Researcher: The site on this Bacillales spore coat protein is helical, with greasy methionines and leucines lying among charged side chains. How does a nanobody cover the nonpolar parts while accommodating the charges beside them?

The target is: MNDDKKKLEEVLSHSLEVEEDLMRTYLITADNIHDDAELKNRLENFAEGNAKRTDQLMNELKELKDK

The starting nanobody is: EVQLVESGGGVVQPGGSLRLSCAASGFIFSAAILYWYRQAAGIERELIASIIPLGSTKYVKSVKGRFTISRDNSENTMYLQMNSLRAEDTGLYYCATIGRDLGSGRYGVHWGQGTLVTVSS

Predicted starting complex, target first:
């Protein structure tokens, strides 16, 4: 097994887990905000970034495993 | 419109098994991250399992080894196989996904209505 490939896969997999967890957390929190539209919007914007990185990380992991 | 409909809940004795299903529509199922949550009376909803499009799964400690999440992209259906059930597993079980809300265009968590699991002797 290539140790460098395995270490990279672990970093990308962990990063995916963190991004997915943050995305979900921000969206659930924003859904519970009823009296601060600015904070709600900021959390939803944060989740937008998490979603983009989650998609990219999934693509990177797929490409890494196919190599 | 995203729709998630759970089924398969029921009453079962401790040590028993149940298989929950989540029928999904209104989004690209094969590209989605899918979740199971549960909610016991008086407690916040708890994430218990997740599965990504590549098939990798995660579980909370309390269900790991007993529950198995899976997906069937050809049937647009997610499953939760629950084995070795305990009284503390009693609750309302929800499937969930994250997707863009058609009205607002923003990401949101979409929930099913829940299916009740009761583990009692």
């Amino acid at each position: 097994m290539n140790d460098d490939k395995k270490k990279l896969e672990e970093v990308l997999s962990h990063s995916l887990e963190v991004e997915e967890d943050l995305m979900r957390t921000y969206l659930i929190t924003a859904d519970n905000i009823h009296d601060d539209a600015e904070l709600k919007n900021r959390l939803e914007n944060f989740a937008e970034g998490n979603a983009k990185r989650t998609d990219q990380l999934m693509n990177e992991l797929k490409e890494l495993k196919d190599k | 419109e995203v729709q998630l409909v759970e089924s398969g809940g029921g009453v079962v004795q401790p040590g028993g098994s149940l298989r929950l299903s989540c029928a999904a529509s209104g989004f690209i199922f094969s590209a989605a991250i899918l979740y199971w949550y549960r909610q016991a009376a008086g407690i916040e909803r708890e994430l218990i399992a997740s599965i990504i499009p590549l098939g990798s799964t995660k579980y909370v400690k309390s269900v790991k080894g007993r529950f198995t999440i899976s997906r069937d992209n050809s049937e647009n259906t997610m499953y939760l196989q629950m084995n070795s059930l305990r009284a503390e597993d009693t609750g309302l079980y929800y499937c969930a996904t994250i997707g863009r809300d058609l009205g607002s265009g923003r990401y949101g968590v979409h929930w099913g209505q829940g299916t009740l699991v009761t583990v009692s002797s």

Modeller: We can compare mutations, each made on the current lead, the best design so far. Every structure and outcome here reflects a computer model's picture of the interface, and none is an experimental measurement. Numbering runs sequentially along each chain and follows no antibody scheme.

Researcher: What happens with I33→Y, in the binder's CDR1?

Modeller: It is predicted to bind far better and becomes the current lead. Isoleucine rests only against target E20. Tyrosine keeps that contact and reaches target M23, T54 and M58, so its broad ring probably covers nonpolar surface that the shorter side chain leaves open. Binder R106 also gains contact with target E48, and binder V109 with target D31.

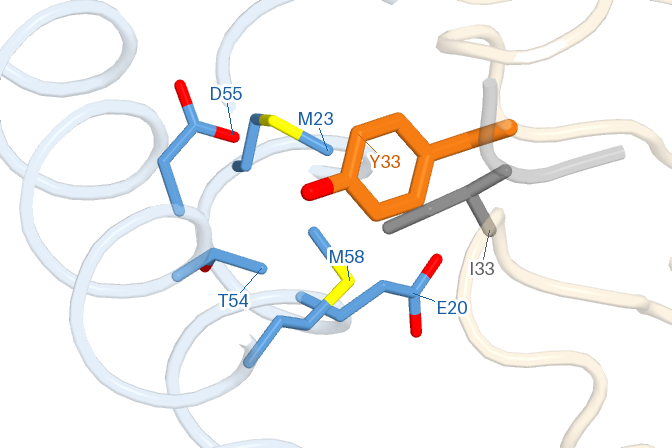
I33→Y, with the old side chain gray, the new one orange, and target E20, M23, T54, D55 and M58 blue. Here and below, any dashes link polar atoms that lie close in one sampled model; the text counts only contacts that most of the models share.

Researcher: And I98→M, in CDR3?

Modeller: That is a predicted loss, so I98 stays. Methionine meets the same target residues as isoleucine: M23, R24 and L27. Nearby, binder Y107 picks up target M23, while binder Y33 loses target M58. A longer, more flexible chain may settle differently here and disturb its neighbours.

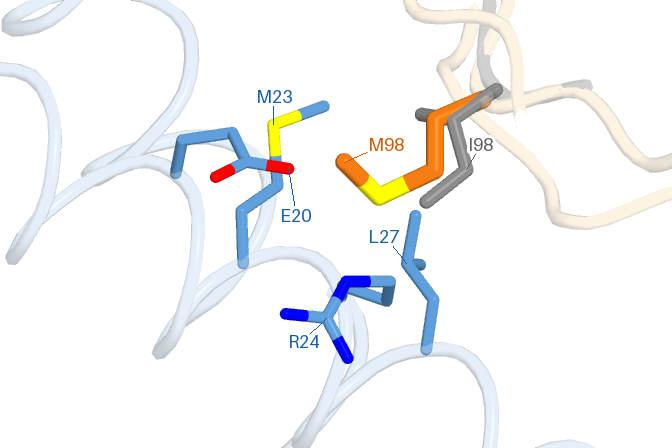
I98→M beside target E20, M23, R24 and L27.

Researcher: What about I98→V together with R106→Y, also in CDR3?

Modeller: The pair is predicted to bind far worse. In the current lead, I98 sits against its target patch, while R106 hydrogen-bonds to target N45 and lies along E48. The variant has no reliable placement on the target, so I cannot describe new contacts or divide the blame between the mutations.

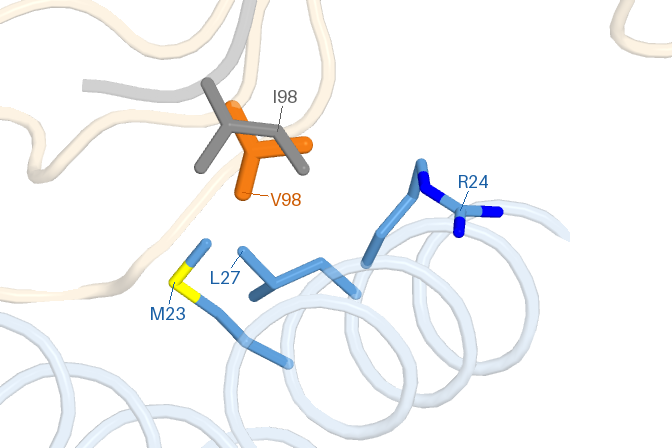
I98→V laid onto the earlier design's pose, with target M23, R24 and L27.

Researcher: How does an aromatic ring fare there, with I98→F alone?

Modeller: It brings a large predicted loss. Phenylalanine keeps target M23 and L27 but leaves R24 for A47, E48 and A51, and the nanobody shifts. Its framework gains contacts, including a salt bridge from binder R45 to target D31. However, binder Y33 loses target E20 and M58, and binder Y35 loses its hydrogen bond to E20. The ring seems too bulky for the original arrangement.

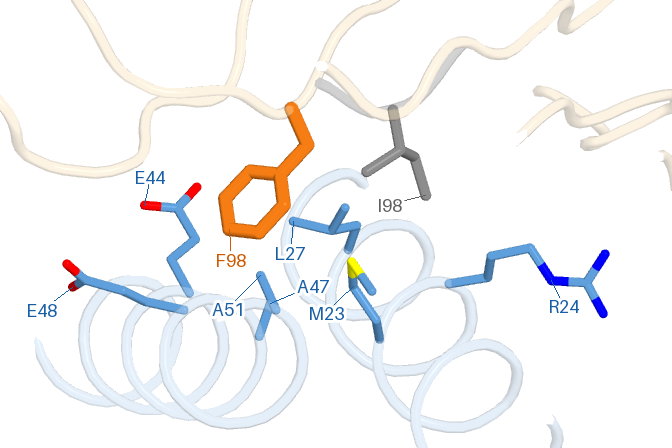
I98→F among target M23, R24, L27, A47, E48 and A51.

Researcher: What comes of Y35→D in CDR1 with K58→N in CDR2?

Modeller: Together they are predicted to diminish binding. Binder Y35 lies against target E20 and R24 and hydrogen-bonds to E20. Aspartate forms a salt bridge with R24 but puts its negative charge close to E20. Meanwhile, binder K58's salt bridge to target E17 gives way to a glancing touch from asparagine, and binder Y33 loses target M58. Either mutation could be responsible.

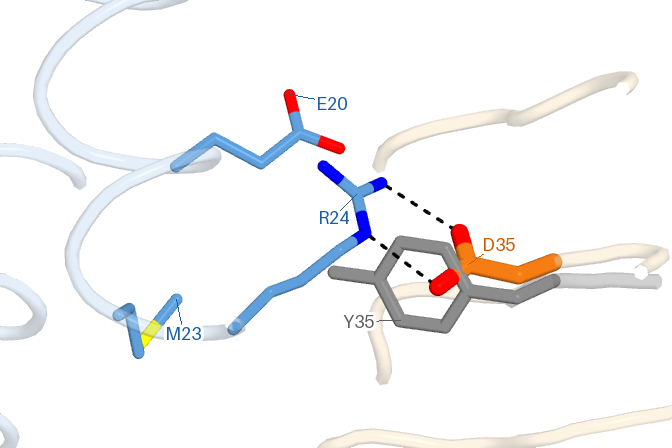
Y35→D near target E20, M23 and R24.

Researcher: Suppose the trial combines L54→W in CDR2 and Y107→K in CDR3.

Modeller: That variant is predicted to bind much worse. In the current lead, L54 touches target M58 and L61. Binder Y107 rests on target A51 and hydrogen-bonds to D55, with a backbone hydrogen bond to E48. No dependable bound structure emerges for the variant, so the contacts cannot tell us whether the added bulk, the lost tyrosine or the new charge matters most.

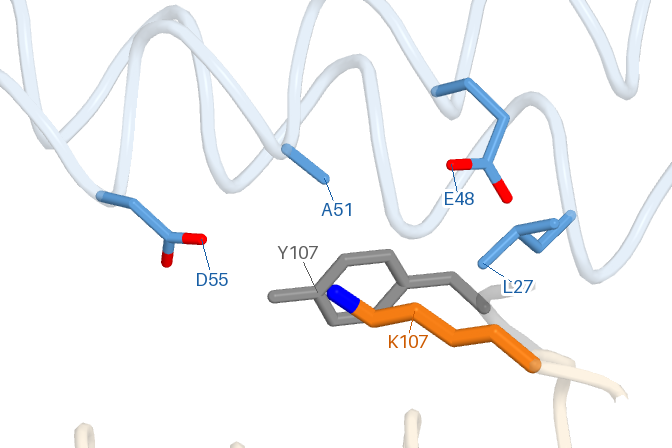
Y107→K superimposed on the earlier design's pose, with target L27, E48, A51 and D55.

Researcher: Leucine is an isomer of isoleucine. What does I98→L do?

Modeller: It is predicted to bind worse. Leucine still meets target M23, R24 and L27. But binder Y33 loses target T54 and M58, and binder Y35 loses its hydrogen bond to target E20. New hydrogen bonds, from binder Y33 to E20 and binder Y37 to R24, apparently do not compensate. With size unchanged, the position of the branch seems to matter.

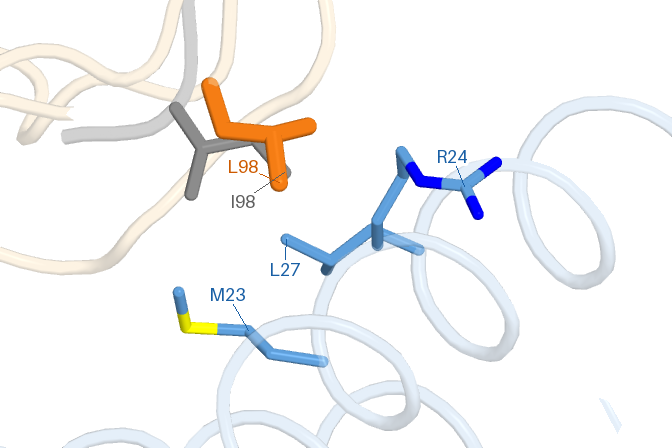
I98→L against target M23, R24 and L27.

Researcher: What about Y35→K in the binder?

Modeller: The predicted loss is large. Tyrosine's ring and hydroxyl, which engage target E20 and R24, are gone, and the variant cannot be placed with confidence. Lysine could in principle pair with E20, but it would also sit near the positive R24. A neutral ring may suit these opposite charges better.

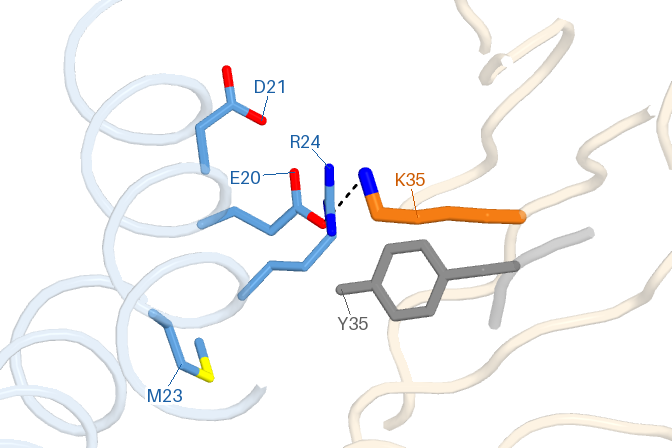
Y35→K with target E20, D21, M23 and R24.

Researcher: And Y33→A in CDR1, paired with G108→F in CDR3?

Modeller: They are predicted to diminish binding sharply. Alanine retains target E20 but gives up tyrosine's contacts with M23, T54 and M58. Phenylalanine, like the glycine it replaces, only grazes target L27. Binder Y107 also loses its backbone hydrogen bond to target E48. Removing the Y33 ring is a plausible cause, though this trial does not isolate it.

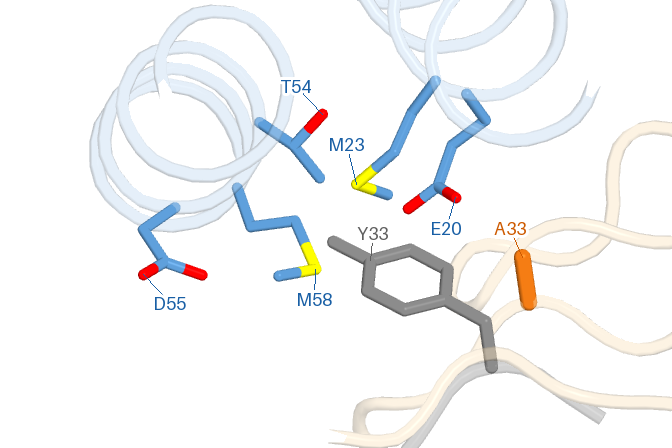
Y33→A facing target E20, M23, T54, D55 and M58.

Researcher: How does the binder respond to Y35→R?

Modeller: It is predicted to bind far worse. Its position is too uncertain to show what replaces tyrosine's contacts with target E20 and R24. Every charged replacement tried here accompanies a loss, which fits the idea that a charge attracted to one of those residues is repelled by the other. The missing ring could matter as much.

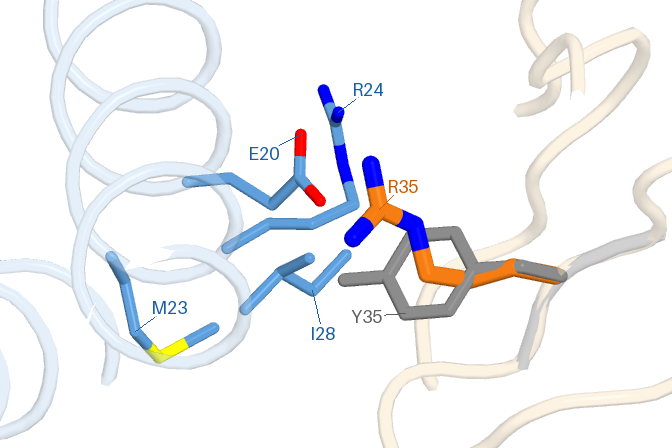
Y35→R laid onto the earlier design's pose, near target E20, M23, R24 and I28.

Researcher: What does R106→Q do by itself in CDR3?

Modeller: It gives a large predicted loss. Arginine engages target N45 and E48, whereas glutamine finds no stable partner. The nanobody moves and makes some new contacts, but its Y33 leaves target M58 and its Y35 leaves target E20. Arginine's reach and positive charge may help anchor the loop on this acidic stretch.

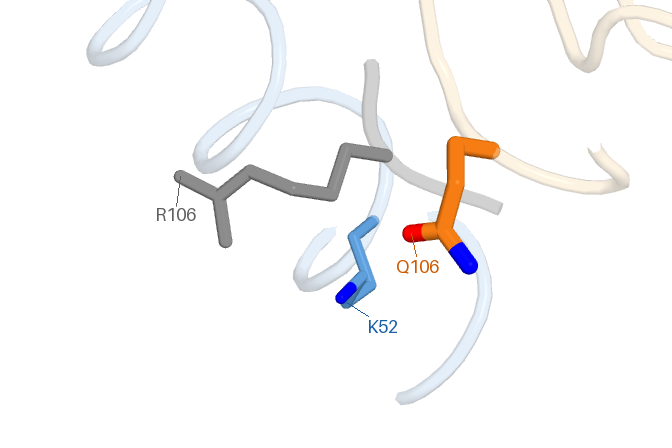
R106→Q with the old binder laid onto the new pose, and target K52.

Researcher: Consider Y33→F with V109→E in CDR3.

Modeller: That combination is predicted to bind much worse. It yields no trustworthy complex to inspect. Phenylalanine removes the hydroxyl from binder Y33, which spans target E20, M23, T54 and M58. Glutamate puts a charge where binder V109 touches target L27, I28 and the acidic D31. That looks chemically unfavorable, but the two effects cannot be separated.

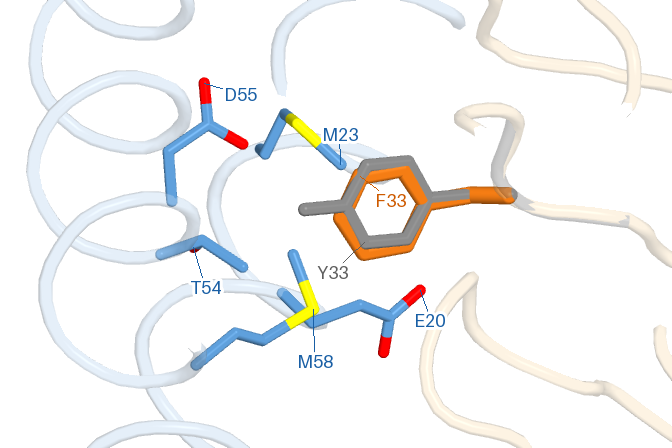
Y33→F superimposed on the earlier design's pose, with target E20, M23, T54, D55 and M58.

Researcher: What if the binder's I98→L comes with Y107→R?

Modeller: The result is a large predicted loss. The mutations alter the side chains facing target M23, R24 and L27 and target A51 and D55, and no convincing bound arrangement remains. Leucine alone has a smaller predicted cost, so replacing Y107 probably adds harm, even with acidic target residues nearby for arginine.

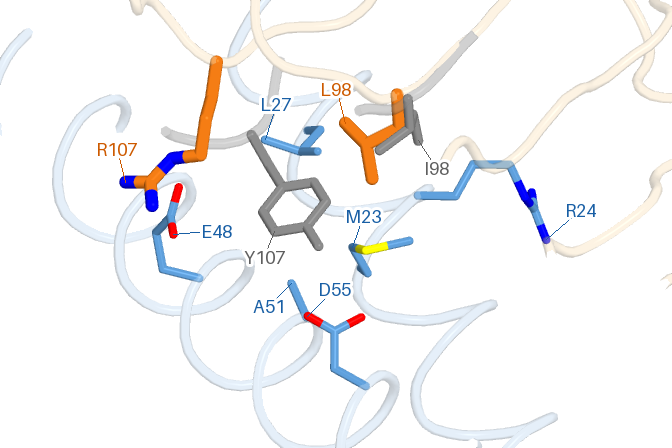
Y107→R and I98→L laid onto the earlier design's pose, with target M23, R24, L27, E48, A51 and D55.

Researcher: And G108→R, in CDR3?

Modeller: It is predicted to boost binding, and R108 joins Y33 in the current lead. Both glycine and arginine merely brush target L27, so the contacts do not explain the gain. An effect on loop flexibility or long-range attraction is possible, but that is conjecture.

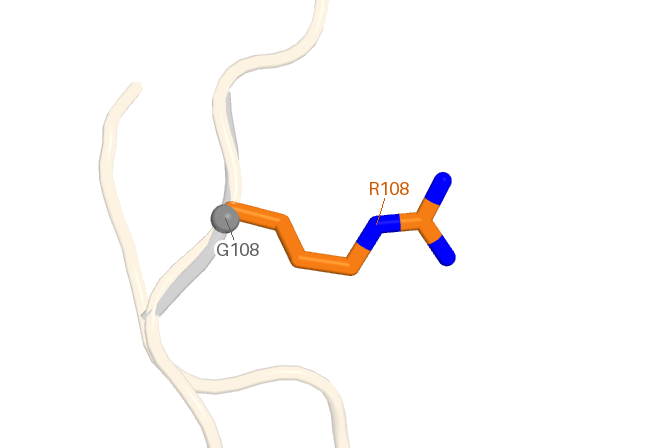
G108→R, with no target residue close enough to be drawn.

Researcher: What happens with I52→L and S56→F, both in CDR2?

Modeller: They give a predicted gain, and both are carried forward. Leucine keeps isoleucine's contacts with target L16 and M58 and adds E20, which binder Y33 lets go. Serine has no steady partner, whereas phenylalanine lies against target L16, M58 and L61. Covering that hydrophobic patch plausibly helps, though neither mutation is tested alone.

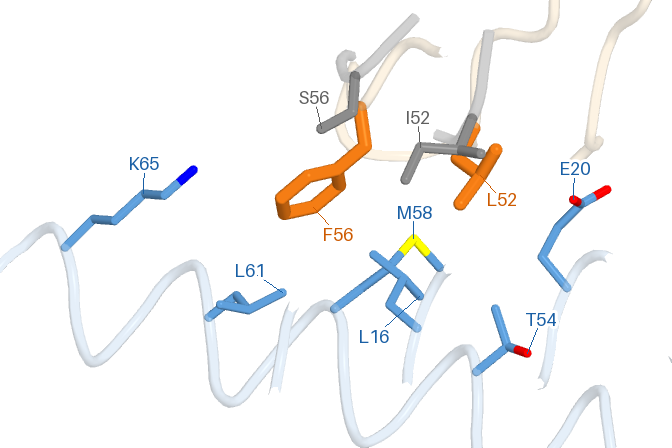
I52→L and S56→F with target L16, E20, T54, M58, L61 and K65.

Researcher: How does I98→W fare on this lead?

Modeller: It is predicted to bind far worse, so isoleucine remains. Tryptophan keeps target M23, R24 and L27 and adds I28. Binder L47 gains contact with target R24, while binder K58 stops resting against target E17. These changes do not readily explain so large a loss, though both aromatic replacements suggest that this position has limited room.

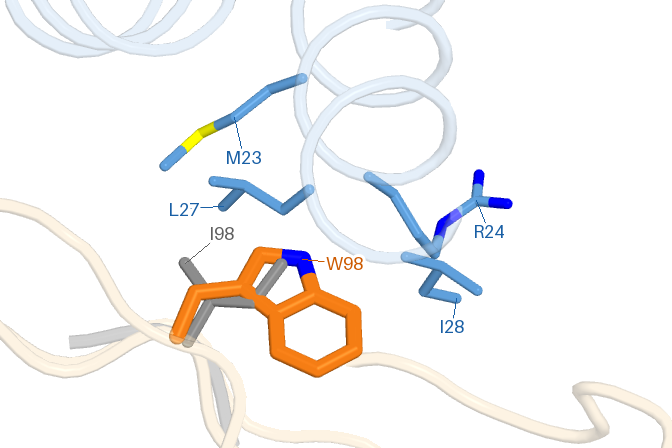
I98→W beside target M23, R24, L27 and I28.

Researcher: Which design comes out best overall?

Modeller: The one carrying I33→Y, I52→L, S56→F and G108→R. It is predicted to bind far better than the start, and its interface is modelled with confidence.

Its sequence is: EVQLVESGGGVVQPGGSLRLSCAASGFIFSAAYLYWYRQAAGIERELIASILPLGFTKYVKSVKGRFTISRDNSENTMYLQMNSLRAEDTGLYYCATIGRDLGSGRYRVHWGQGTLVTVSS

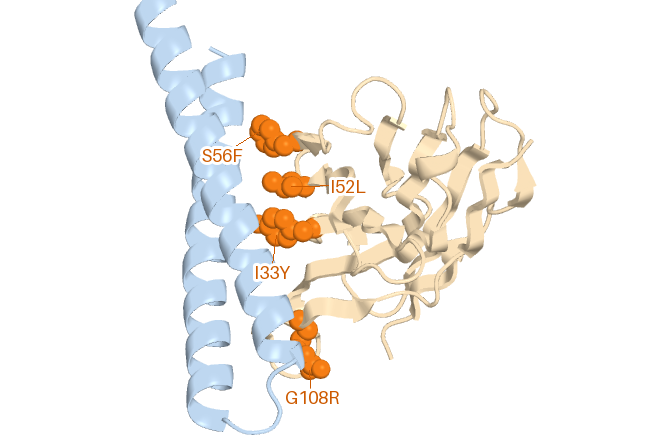
The whole final complex, with the target pale blue, the binder pale orange and the side chains that differ from the start as orange spheres.

Researcher: So what does this target want from a binder?

Modeller: The predictions favor aromatic and aliphatic cover over its nonpolar surface. Binder Y33 spans target M23, T54 and M58 and hydrogen-bonds to D55, while binder L52 and F56 together cover the patch of target L16, M58 and L61. Against target M23, R24 and L27, isoleucine is the best of the residues tried at binder position 98.

They also favor well-placed polar partners: binder Y35 for target E20, binder R106 for target N45 and E48, and probably binder Y107 beside target E48 and A51. The best design keeps salt bridges from its K58 to target E17 and its R100 to target E48, though neither is tested separately. Arginine is preferred to glycine at binder position 108, for no clear structural reason.

On the binder, the predictions argue against charge at 35, extra bulk or altered branching at 98, and glutamine at 106. Paired mutations suggest caution with charge at 107 and 109. A new contact appears most useful when the rest of the interface stays largely in place.